# Substitutions in an antibody Fv directed at a HicB-like antitoxin

The site on this target, a HicB-like antitoxin domain-containing protein from Burkholderiales, posed a problem of mixed chemistry. Leucines on a helix and a tryptophan on a strand lay among histidines, acidic side chains and exposed backbone, so a binder had to cover nonpolar surface while accommodating the polar groups beside it. All structures and binding effects described here were predicted by computation, and none was measured experimentally.

Target sequence: MDIPIVIFKDEGSVYGVSVPDIQGVHSWGDTVEDALKNVKEAITCHIETLVELGEPVEIGQSKIGDLQADPQYVGGIWALVMIDLDQRDSNP

Starting Fv: VH: QVQLVQSGAEVKKPGSSVKVSCKASGYSFDDKIISWVRQAPGQGLEWMGRIDPDDGDTNYAQKFQGRVTITADKSTSTAYMELSSLRSEDTAVYYCARQATNSDRDVLIDYWGQGTTVTVSS VL: QSVLTQPPSASGTPGQRVTISCSGSSSNIRFIQVNWYQQLPGTAPKLLIYDDFYRLRGVPDRFSGSKSGTSASLAISGLQSEDEADYYCAAFDYSLNAGVFGGGIKLTVL

Computed backbone of the complex, before any changes:
């Protein structure tokens, strides 16, 4: 499934990544490319944590156009990342 | 049940070393990172370092770099923390701690050992 | 001094709502998940809240976590005497390349 993400660079920091549709997922990288790679891993690990700890997995279905109107994401770079949820279910 | 059982209390002299063991059970030892956290009397928690038991990869807090060695023995499901050149300020309770994931970018500890008191006195 | 700052103490009376803060920076809380630990006197810490706001199974729903910018908070509603403990926030810090704990806050229930 495709999940919206937003990349920021605060002054003097790394590239941070937020995932508006999955609460509690954060990631970062020294480059944009690293940040994108790391966020896919962070989403997967977070979902595995929720399953391990017995929480429901809740993923929003927001549109980037609606998210871009939110002041907290102003100045961010938007992308969609594909997450393979079948891989999560194939290992009990 | 997941359990982390640590070795017993130790009394050490300044300049010596201590090696604390942490026997894990109730899960696949290779699947979870083990962190070490200490707490001096009346003080807060202090992260020391961690090991990925699968490949032996370690990461240490700068404060302990050069004095701490964290190891893991897959065959006995046991992690070890060795701290050398002990000083009186190393007097603390030392905890081993299992992280819920194998991420090296997280401090998510779901199980703690009972703690090992190390006293450094002359 | 920890890079995660918590006030040293807080207090409340039974039934009150108390908020426990944790101040960090762009090298930790801004982009890194925050976990909360409770430590009762004479015991090992235990996980309470993970990944900013998820309650561990068995944790009462009167505990809640939140996060805004570089700060995180743990709120306890309906305060009870058994909530008297030390509370720590924790996160990875990418500038230090290490885990960090806040200095801890002693919560007293009056």
């Amino acid at each position: 499934m495709d999940i919206p993400i937003v990349i920021f660079k605060d002054e003097g920091s790394v590239y941070g990544v937020s995932v508006p549709d999955i609460q509690g997922v954060h990631s970062w990288g020294d480059t944009v490319e690293d940040a994108l790679k790391n966020v896919k891993e962070a989403i997967t690990c977070h979902i595995e944590t929720l399953v391990e700890l017995g929480e429901p997995v809740e993923i929003g279905q927001s549109k980037i156009g609606d998210l871009q109107a939110d002041p907290q994401y102003v100045g961010g770079i938007w992308a969609l990342v594909m997450i393979d949820l079948d891989q999560r279910d194939s290992n009990p | 049940q997941v359990q982390l059982v640590q070795s017993g209390a130790e009394v050490k002299k300044p300049g010596s070393s201590v090696k604390v063991s942490c026997k894990a059970s109730g899960y696949s030892f290779d699947d979870k990172i083990i962190s070490w956290v200490r707490q001096a009397p009346g003080q807060g928690l202090e992260w020391m370092g961690r090991i990925d038991p699968d490949d032996g990869d370690t990461n240490y807090a700068q404060k302990f770099q050069g004095r701490v060695t964290i190891t893991a023995d897959k065959s006995t499901s046991t992690a070890y923390m060795e701290l050398s050149s002990l000083r009186s300020e190393d007097t603390a309770v030392y905890y081993c701690a299992r992280q819920a994931t194998n991420s090296d970018r997280d401090v998510l500890i779901d199980y703690w050992g009972q703690g090992t008191t190390v006293t450094v006195s002359s | 001094q920890s890079v995660l700052t918590q006030p040293p103490s807080a207090s409340g009376t039974p039934g009150q709502r108390v908020t426990i803060s944790c101040s960090g920076s762009s090298s930790n809380i801004r982009f890194i998940q925050v976990n909360w630990y409770q430590q009762l006197p004479g015991t090992a810490p235990k996980l309470l809240i993970y990944d900013d706001f998820y309650r561990l199974r068995g944790v009462p729903d009167r505990f809640s976590g939140s996060k805004s910018g570089t700060s995180a908070s743990l709120a306890i509603s309906g305060l009870q005497s058994e909530d008297e403990a030390d509370y720590y926030c924790a996160a990875f810090d990418y500038s230090l390349n290490a885990g960090v704990f806040g200095g801890g806050i002693k919560l007293t229930v009056l």

Residues were numbered sequentially along each chain, with VH and VL marking the binder's heavy and light variable domains. Each mutant was made from the running best, initially the starting Fv, and compared with it.

(1) VL Phe31Trp in CDR-L1, together with VL Tyr54Asp in CDR-L2, left the ranking about the same. The phenylalanine had rested against target Gly16, and the larger indole also reached target Phe8, Asp10, Val17 and Trp28. The aspartate, however, lost the tyrosine's hydrogen bond to the target Gln23 backbone and most of its packing against target His46 and Leu50. VL Ser26 and Arg30 also lost their polar contacts with target Asp10. Gains and losses may have cancelled, and neither substitution was kept.

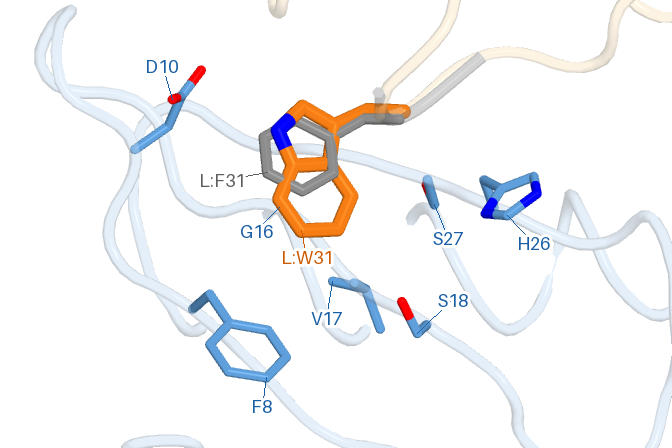
VL Phe31Trp, with the old side chain in gray, the new one in orange and target residues, including Phe8, Asp10, Gly16 and Val17, in blue. Here and below, any dashes link polar atoms that lie close in one sampled model; a bond that most other predictions lack is treated as absent in the text.

(2) VH Arg105Ile in CDR-H3 made no appreciable difference to predicted binding. Isoleucine still lay against target Trp28 but could not reproduce the arginine's hydrogen bond to that residue's backbone, while VH Thr101 gained contact with target Cys45. The hydrogen bond therefore seemed either minor or compensated, and the arginine stayed.

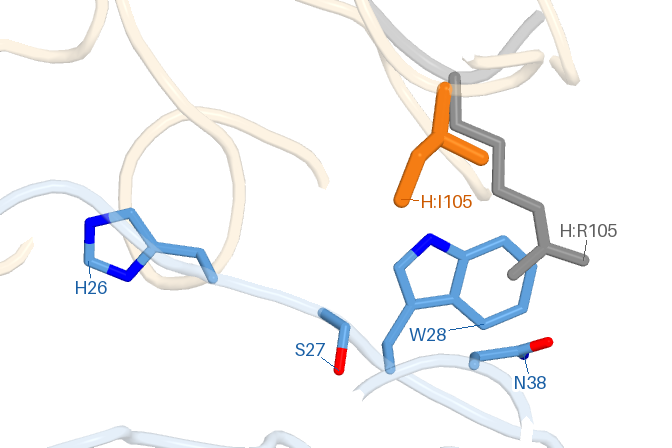
VH Arg105Ile beside target His26, Ser27, Trp28 and Asn38.

(3) VH Lys32His in CDR-H1 ranked about level with the running best. The lysine had formed a salt bridge with target Glu52, which the shorter, largely neutral histidine only grazed. That ion pair apparently contributed little, as is common where water competes for the charges. The starting Fv remained the running best.

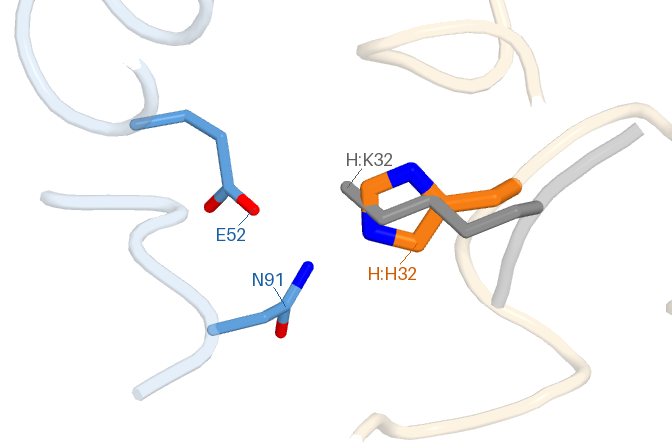
VH Lys32His with target Glu52 and Asn91.

(4) VL Ile32Thr in CDR-L1 was predicted to bind more tightly and became the running best. The isoleucine had packed against target Trp28, whereas threonine made only marginal contact with target His26 and Trp28. Elsewhere, VH Arg105 gained contact with target Asn38. A smaller, more polar side chain may have let the neighboring loops settle, although the contacts alone did not clearly explain the gain.

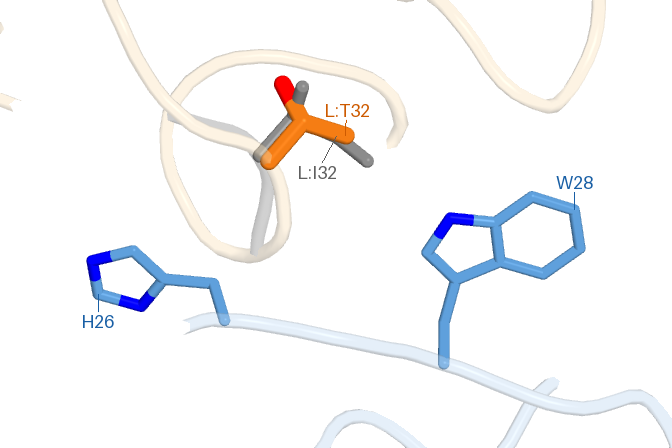
VL Ile32Thr next to target His26 and Trp28.

(5) With VL Phe31Ser, the modelled interface deteriorated sharply. In the running best, the phenylalanine covered target Asp10 and Gly16, and its backbone was hydrogen-bonded to that of target Ser27. Serine offered only a hydrogen bond to target Asp10, while VL Ser26 lost its own bond to that residue. Glycine leaves room for a ring to lie close to a strand, and serine was probably too small to fill this space. The substitution was discarded.

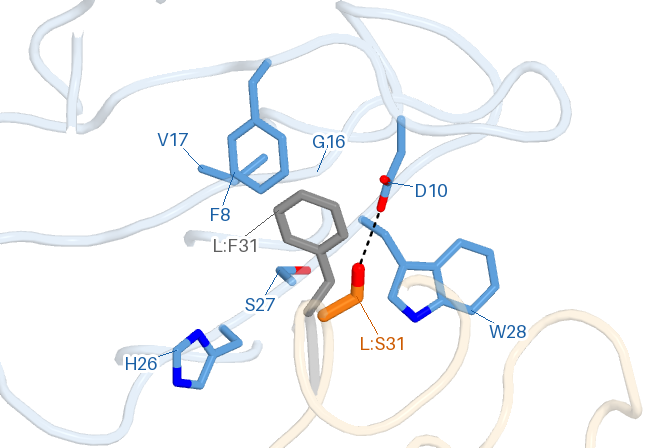
VL Phe31Ser among target residues including Asp10, Gly16, Ser27 and Trp28.

(6) VL Tyr94Ile in CDR-L3 ranked higher and was carried forward. Isoleucine preserved the packing against target Val14 and Trp28 but gave up the tyrosine's hydrogen bond to target Asp10, against which VL Ser26 now packed. Contacts of VH Leu108 with target Thr49 and of VL Tyr50 with target Leu50 disappeared, as did the hydrogen bond from VL Gln33 to the target His26 backbone. A compact aliphatic group may have suited this nonpolar patch well enough to outweigh those losses.

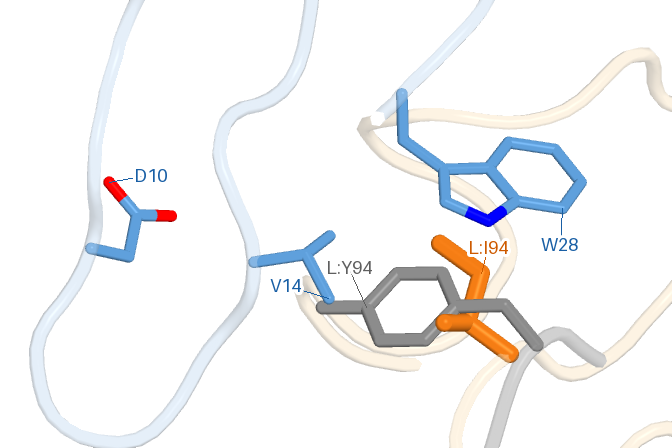
VL Tyr94Ile with target Asp10, Val14 and Trp28.

(7) VL Leu56Trp in CDR-L2 gave a poorer predicted binder and was not kept. Like leucine, tryptophan lay against target Leu53, so its bulk brought no new partner. Meanwhile, VH Lys32 lost its salt bridge to target Glu52, VH Thr101 its contact with target Thr49, and VL Ser26 its packing against target Asp10. These scattered losses suggested that the large ring had shifted the Fv on the target.

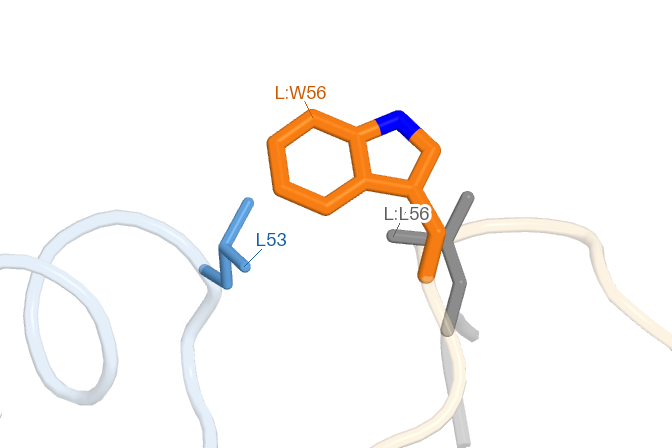
VL Leu56Trp beside target Leu53.

(8) VL Phe53His in CDR-L2 left predicted binding essentially unchanged. Phenylalanine had touched target Gln23 and Gly24, and histidine retained only the former. VL Tyr54 exchanged its packing against target Gln23 for a hydrogen bond to target His46, while VL Gln33 and Tyr50 recovered the contacts lost in mutant 6. The position appeared tolerant of a more polar ring, but the running best was not replaced.

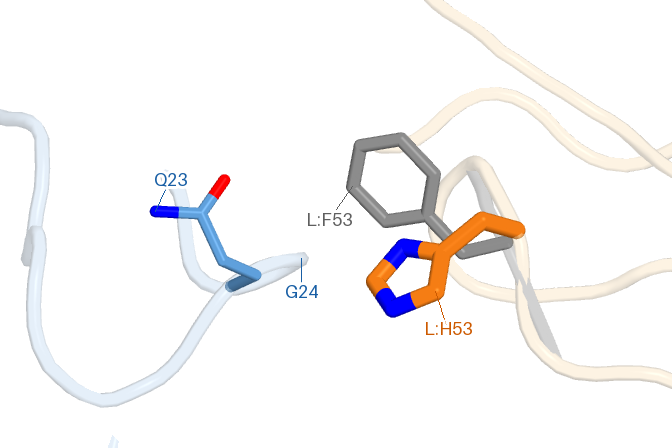
VL Phe53His alongside target Gln23 and Gly24.

(9) VL Tyr54Asn was predicted to bind far more weakly and was discarded. The tyrosine had spanned a loop and a helix of the target, hydrogen-bonding to the Gln23 backbone and packing against Gln23, His46 and Leu50. Asparagine scarcely reached target His46 and Leu50. Although it can form hydrogen bonds, it presumably lacked the length and flat surface needed here, and recovered contacts at VL Gln33 and Tyr50 did not compensate.

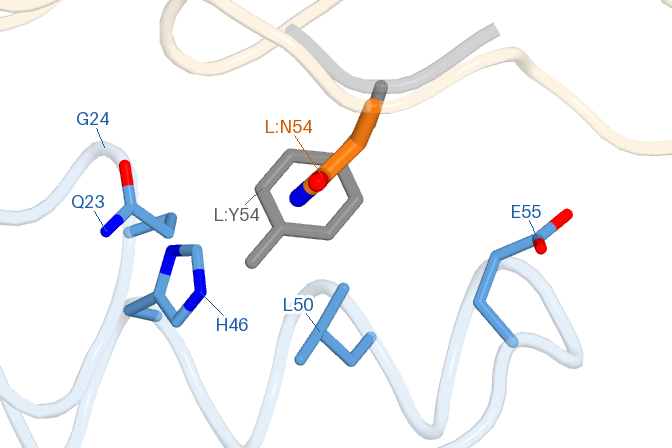
VL Tyr54Asn with target Gln23, Gly24, His46, Leu50 and Glu55.

(10) VH Thr101Ile in CDR-H3, combined with VL Tyr54Asn, ranked far lower. Isoleucine kept the threonine's contact with target Thr49 and added target Cys45, and VL Gln33 regained its bond to the target His26 backbone. The asparagine again forfeited the tyrosine's hydrogen bond and packing. Given mutant 9, that loss probably sufficed to explain the result, leaving the isoleucine's own effect unresolved. Neither substitution was retained.

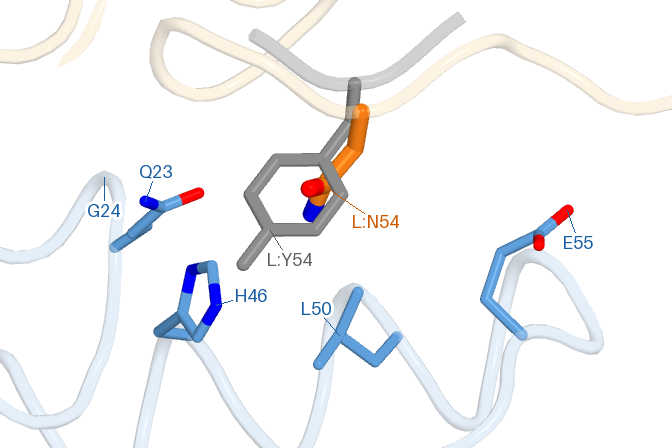
VL Tyr54Asn in mutant 10, near target Gln23, His46 and Leu50.

(11) Pairing VH Asp106Ser in CDR-H3 with VL Tyr54Asn produced a much poorer predicted binder. Neither aspartate nor serine at VH position 106 engaged the target consistently, and the asparagine merely brushed target Gln23. VL Gln33 and Tyr50 recovered their contacts, but the missing tyrosine again seemed to dominate, and the pair was dropped.

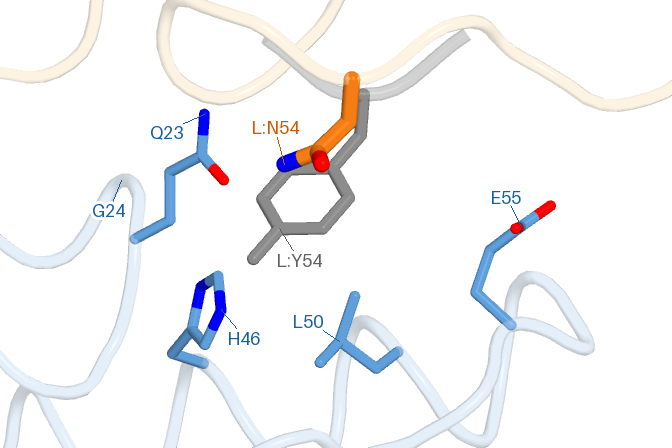
VL Tyr54Asn in mutant 11, near target Gln23, His46 and Leu50.

(12) With VH Thr101Ala and VL Phe53Val, the modelled interface improved, and both entered the running best. Alanine made only glancing contact with target Cys45 and Thr49, where threonine had packed against the latter. Valine kept the phenylalanine's contact with target Gln23 but not Gly24. VL Asp52 now packed against that glycine, VL Tyr50 returned to target Leu50, and VL Gln33 bonded again to the target His26 backbone. Smaller side chains may have allowed a closer fit, but neither substitution could be credited separately.

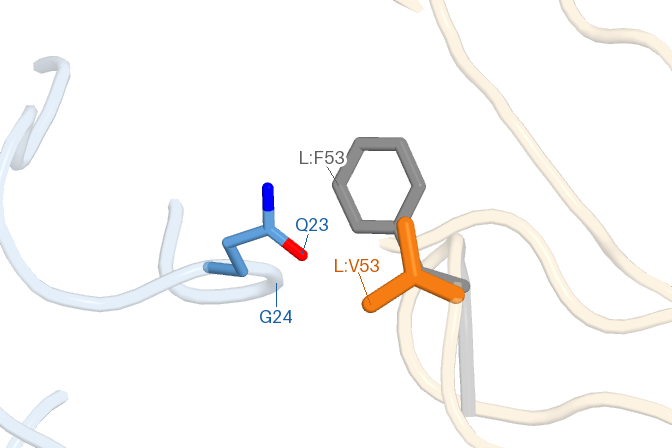
VL Phe53Val beside target Gln23 and Gly24.

(13) VL Asp52Tyr in CDR-L2 was predicted to bind much more weakly and was not adopted. Tyrosine lay against target Gly24 and His26 but lost the aspartate's hydrogen bond to the histidine, and VL Gln33 no longer packed there either. New contacts of VH Arg98 with target Glu52 and VH Arg105 with target Asn38 did not offset this. The histidine probably suited a small hydrogen-bond acceptor better than a bulky ring.

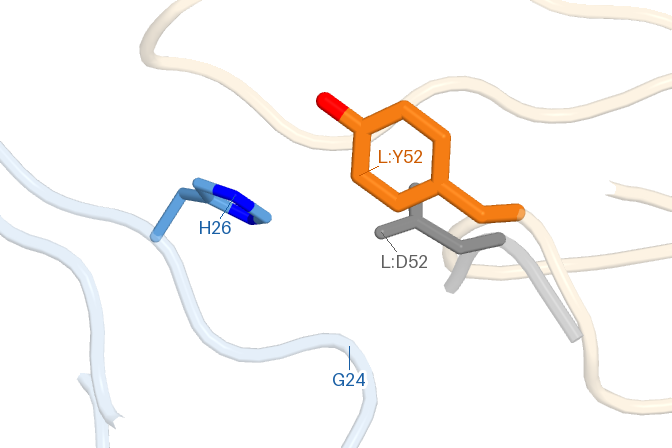
VL Asp52Tyr with target Gly24 and His26.

(14) VH Asp110Phe in CDR-H3, together with VL Phe31Thr, ranked far lower, and both were discarded. The new VH phenylalanine packed against target Leu53, which the aspartate had hardly reached. The threonine touched target Trp28 instead of covering Asp10 and Gly16, and VL Tyr54 lost contact with target Leu50. VH Arg98, VH Arg105 and VL Arg30 gained contacts with target Glu52, Asn38 and Phe8, respectively. Mutant 5 pointed to removal of the VL ring as the likelier cause, although the substitutions were not separated.

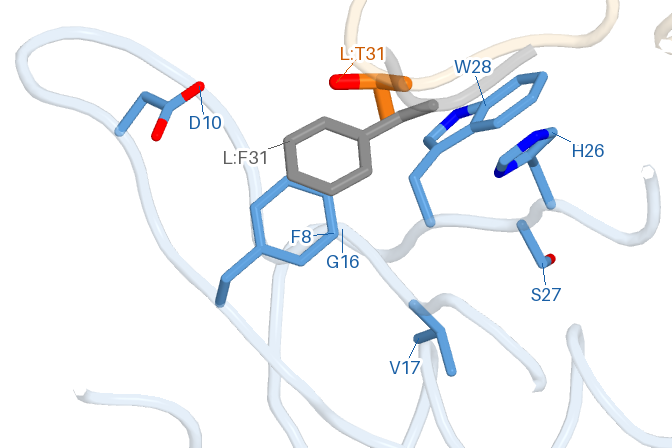
VL Phe31Thr among target residues including Phe8, Asp10, Gly16 and Trp28.

(15) VH Ala100Pro in CDR-H3 with VL Ile94Tyr gave a poorer predicted binder and was not kept. Proline packed against target Glu52 and Leu53, which alanine had only skirted, while tyrosine met target Val14 and Trp28 as isoleucine had. VH Arg98, Ser103 and Arg105 gained target contacts, and VL Ser26 lost its packing against target Asp10. The contacts did not readily explain the decline. Reversing mutant 6 plausibly contributed, but a cost from proline's rigid backbone could not be excluded.

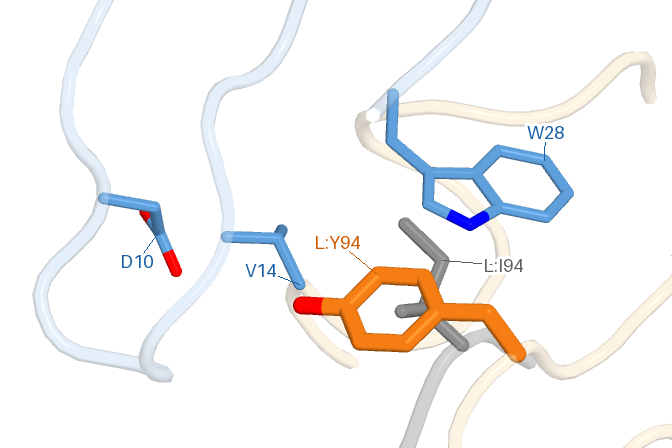
VL Ile94Tyr near target Asp10, Val14 and Trp28.

The best design overall was mutant 12, which carried VH Thr101Ala and VL Ile32Thr, Phe53Val and Tyr94Ile. It ranked far higher than the starting Fv, and its interface was predicted with confidence.

Final Fv: VH: QVQLVQSGAEVKKPGSSVKVSCKASGYSFDDKIISWVRQAPGQGLEWMGRIDPDDGDTNYAQKFQGRVTITADKSTSTAYMELSSLRSEDTAVYYCARQAANSDRDVLIDYWGQGTTVTVSS VL: QSVLTQPPSASGTPGQRVTISCSGSSSNIRFTQVNWYQQLPGTAPKLLIYDDVYRLRGVPDRFSGSKSGTSASLAISGLQSEDEADYYCAAFDISLNAGVFGGGIKLTVL

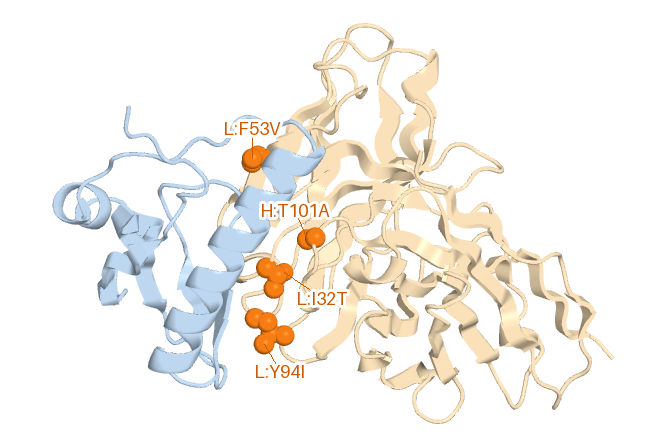
The whole final complex, with the target in pale blue, the binder in pale orange and the side chains that differ from the start as orange spheres.

The predictions favored an interface carried mainly by VL, with an aromatic ring at position 31 over target Gly16, a tyrosine at 54 linking target Gln23 to His46 and Leu50, and a small acceptor such as aspartate at 52 for target His26. VL Gln33, Tyr50 and Asp51 made supporting contacts but were never varied. Moderately sized aliphatic residues were preferred at VL 94, against target Val14 and Trp28, and at VL 56, against target Leu53. Smaller side chains were favored at VL 32 and, jointly, at VL 53 and VH 101, whereas the polar contacts of VH Lys32 and Arg105 appeared replaceable. The changes to avoid, on these predictions, were short polar residues at VL 31 or 54 and bulky rings at VL 52 or 56, even where new contacts formed elsewhere.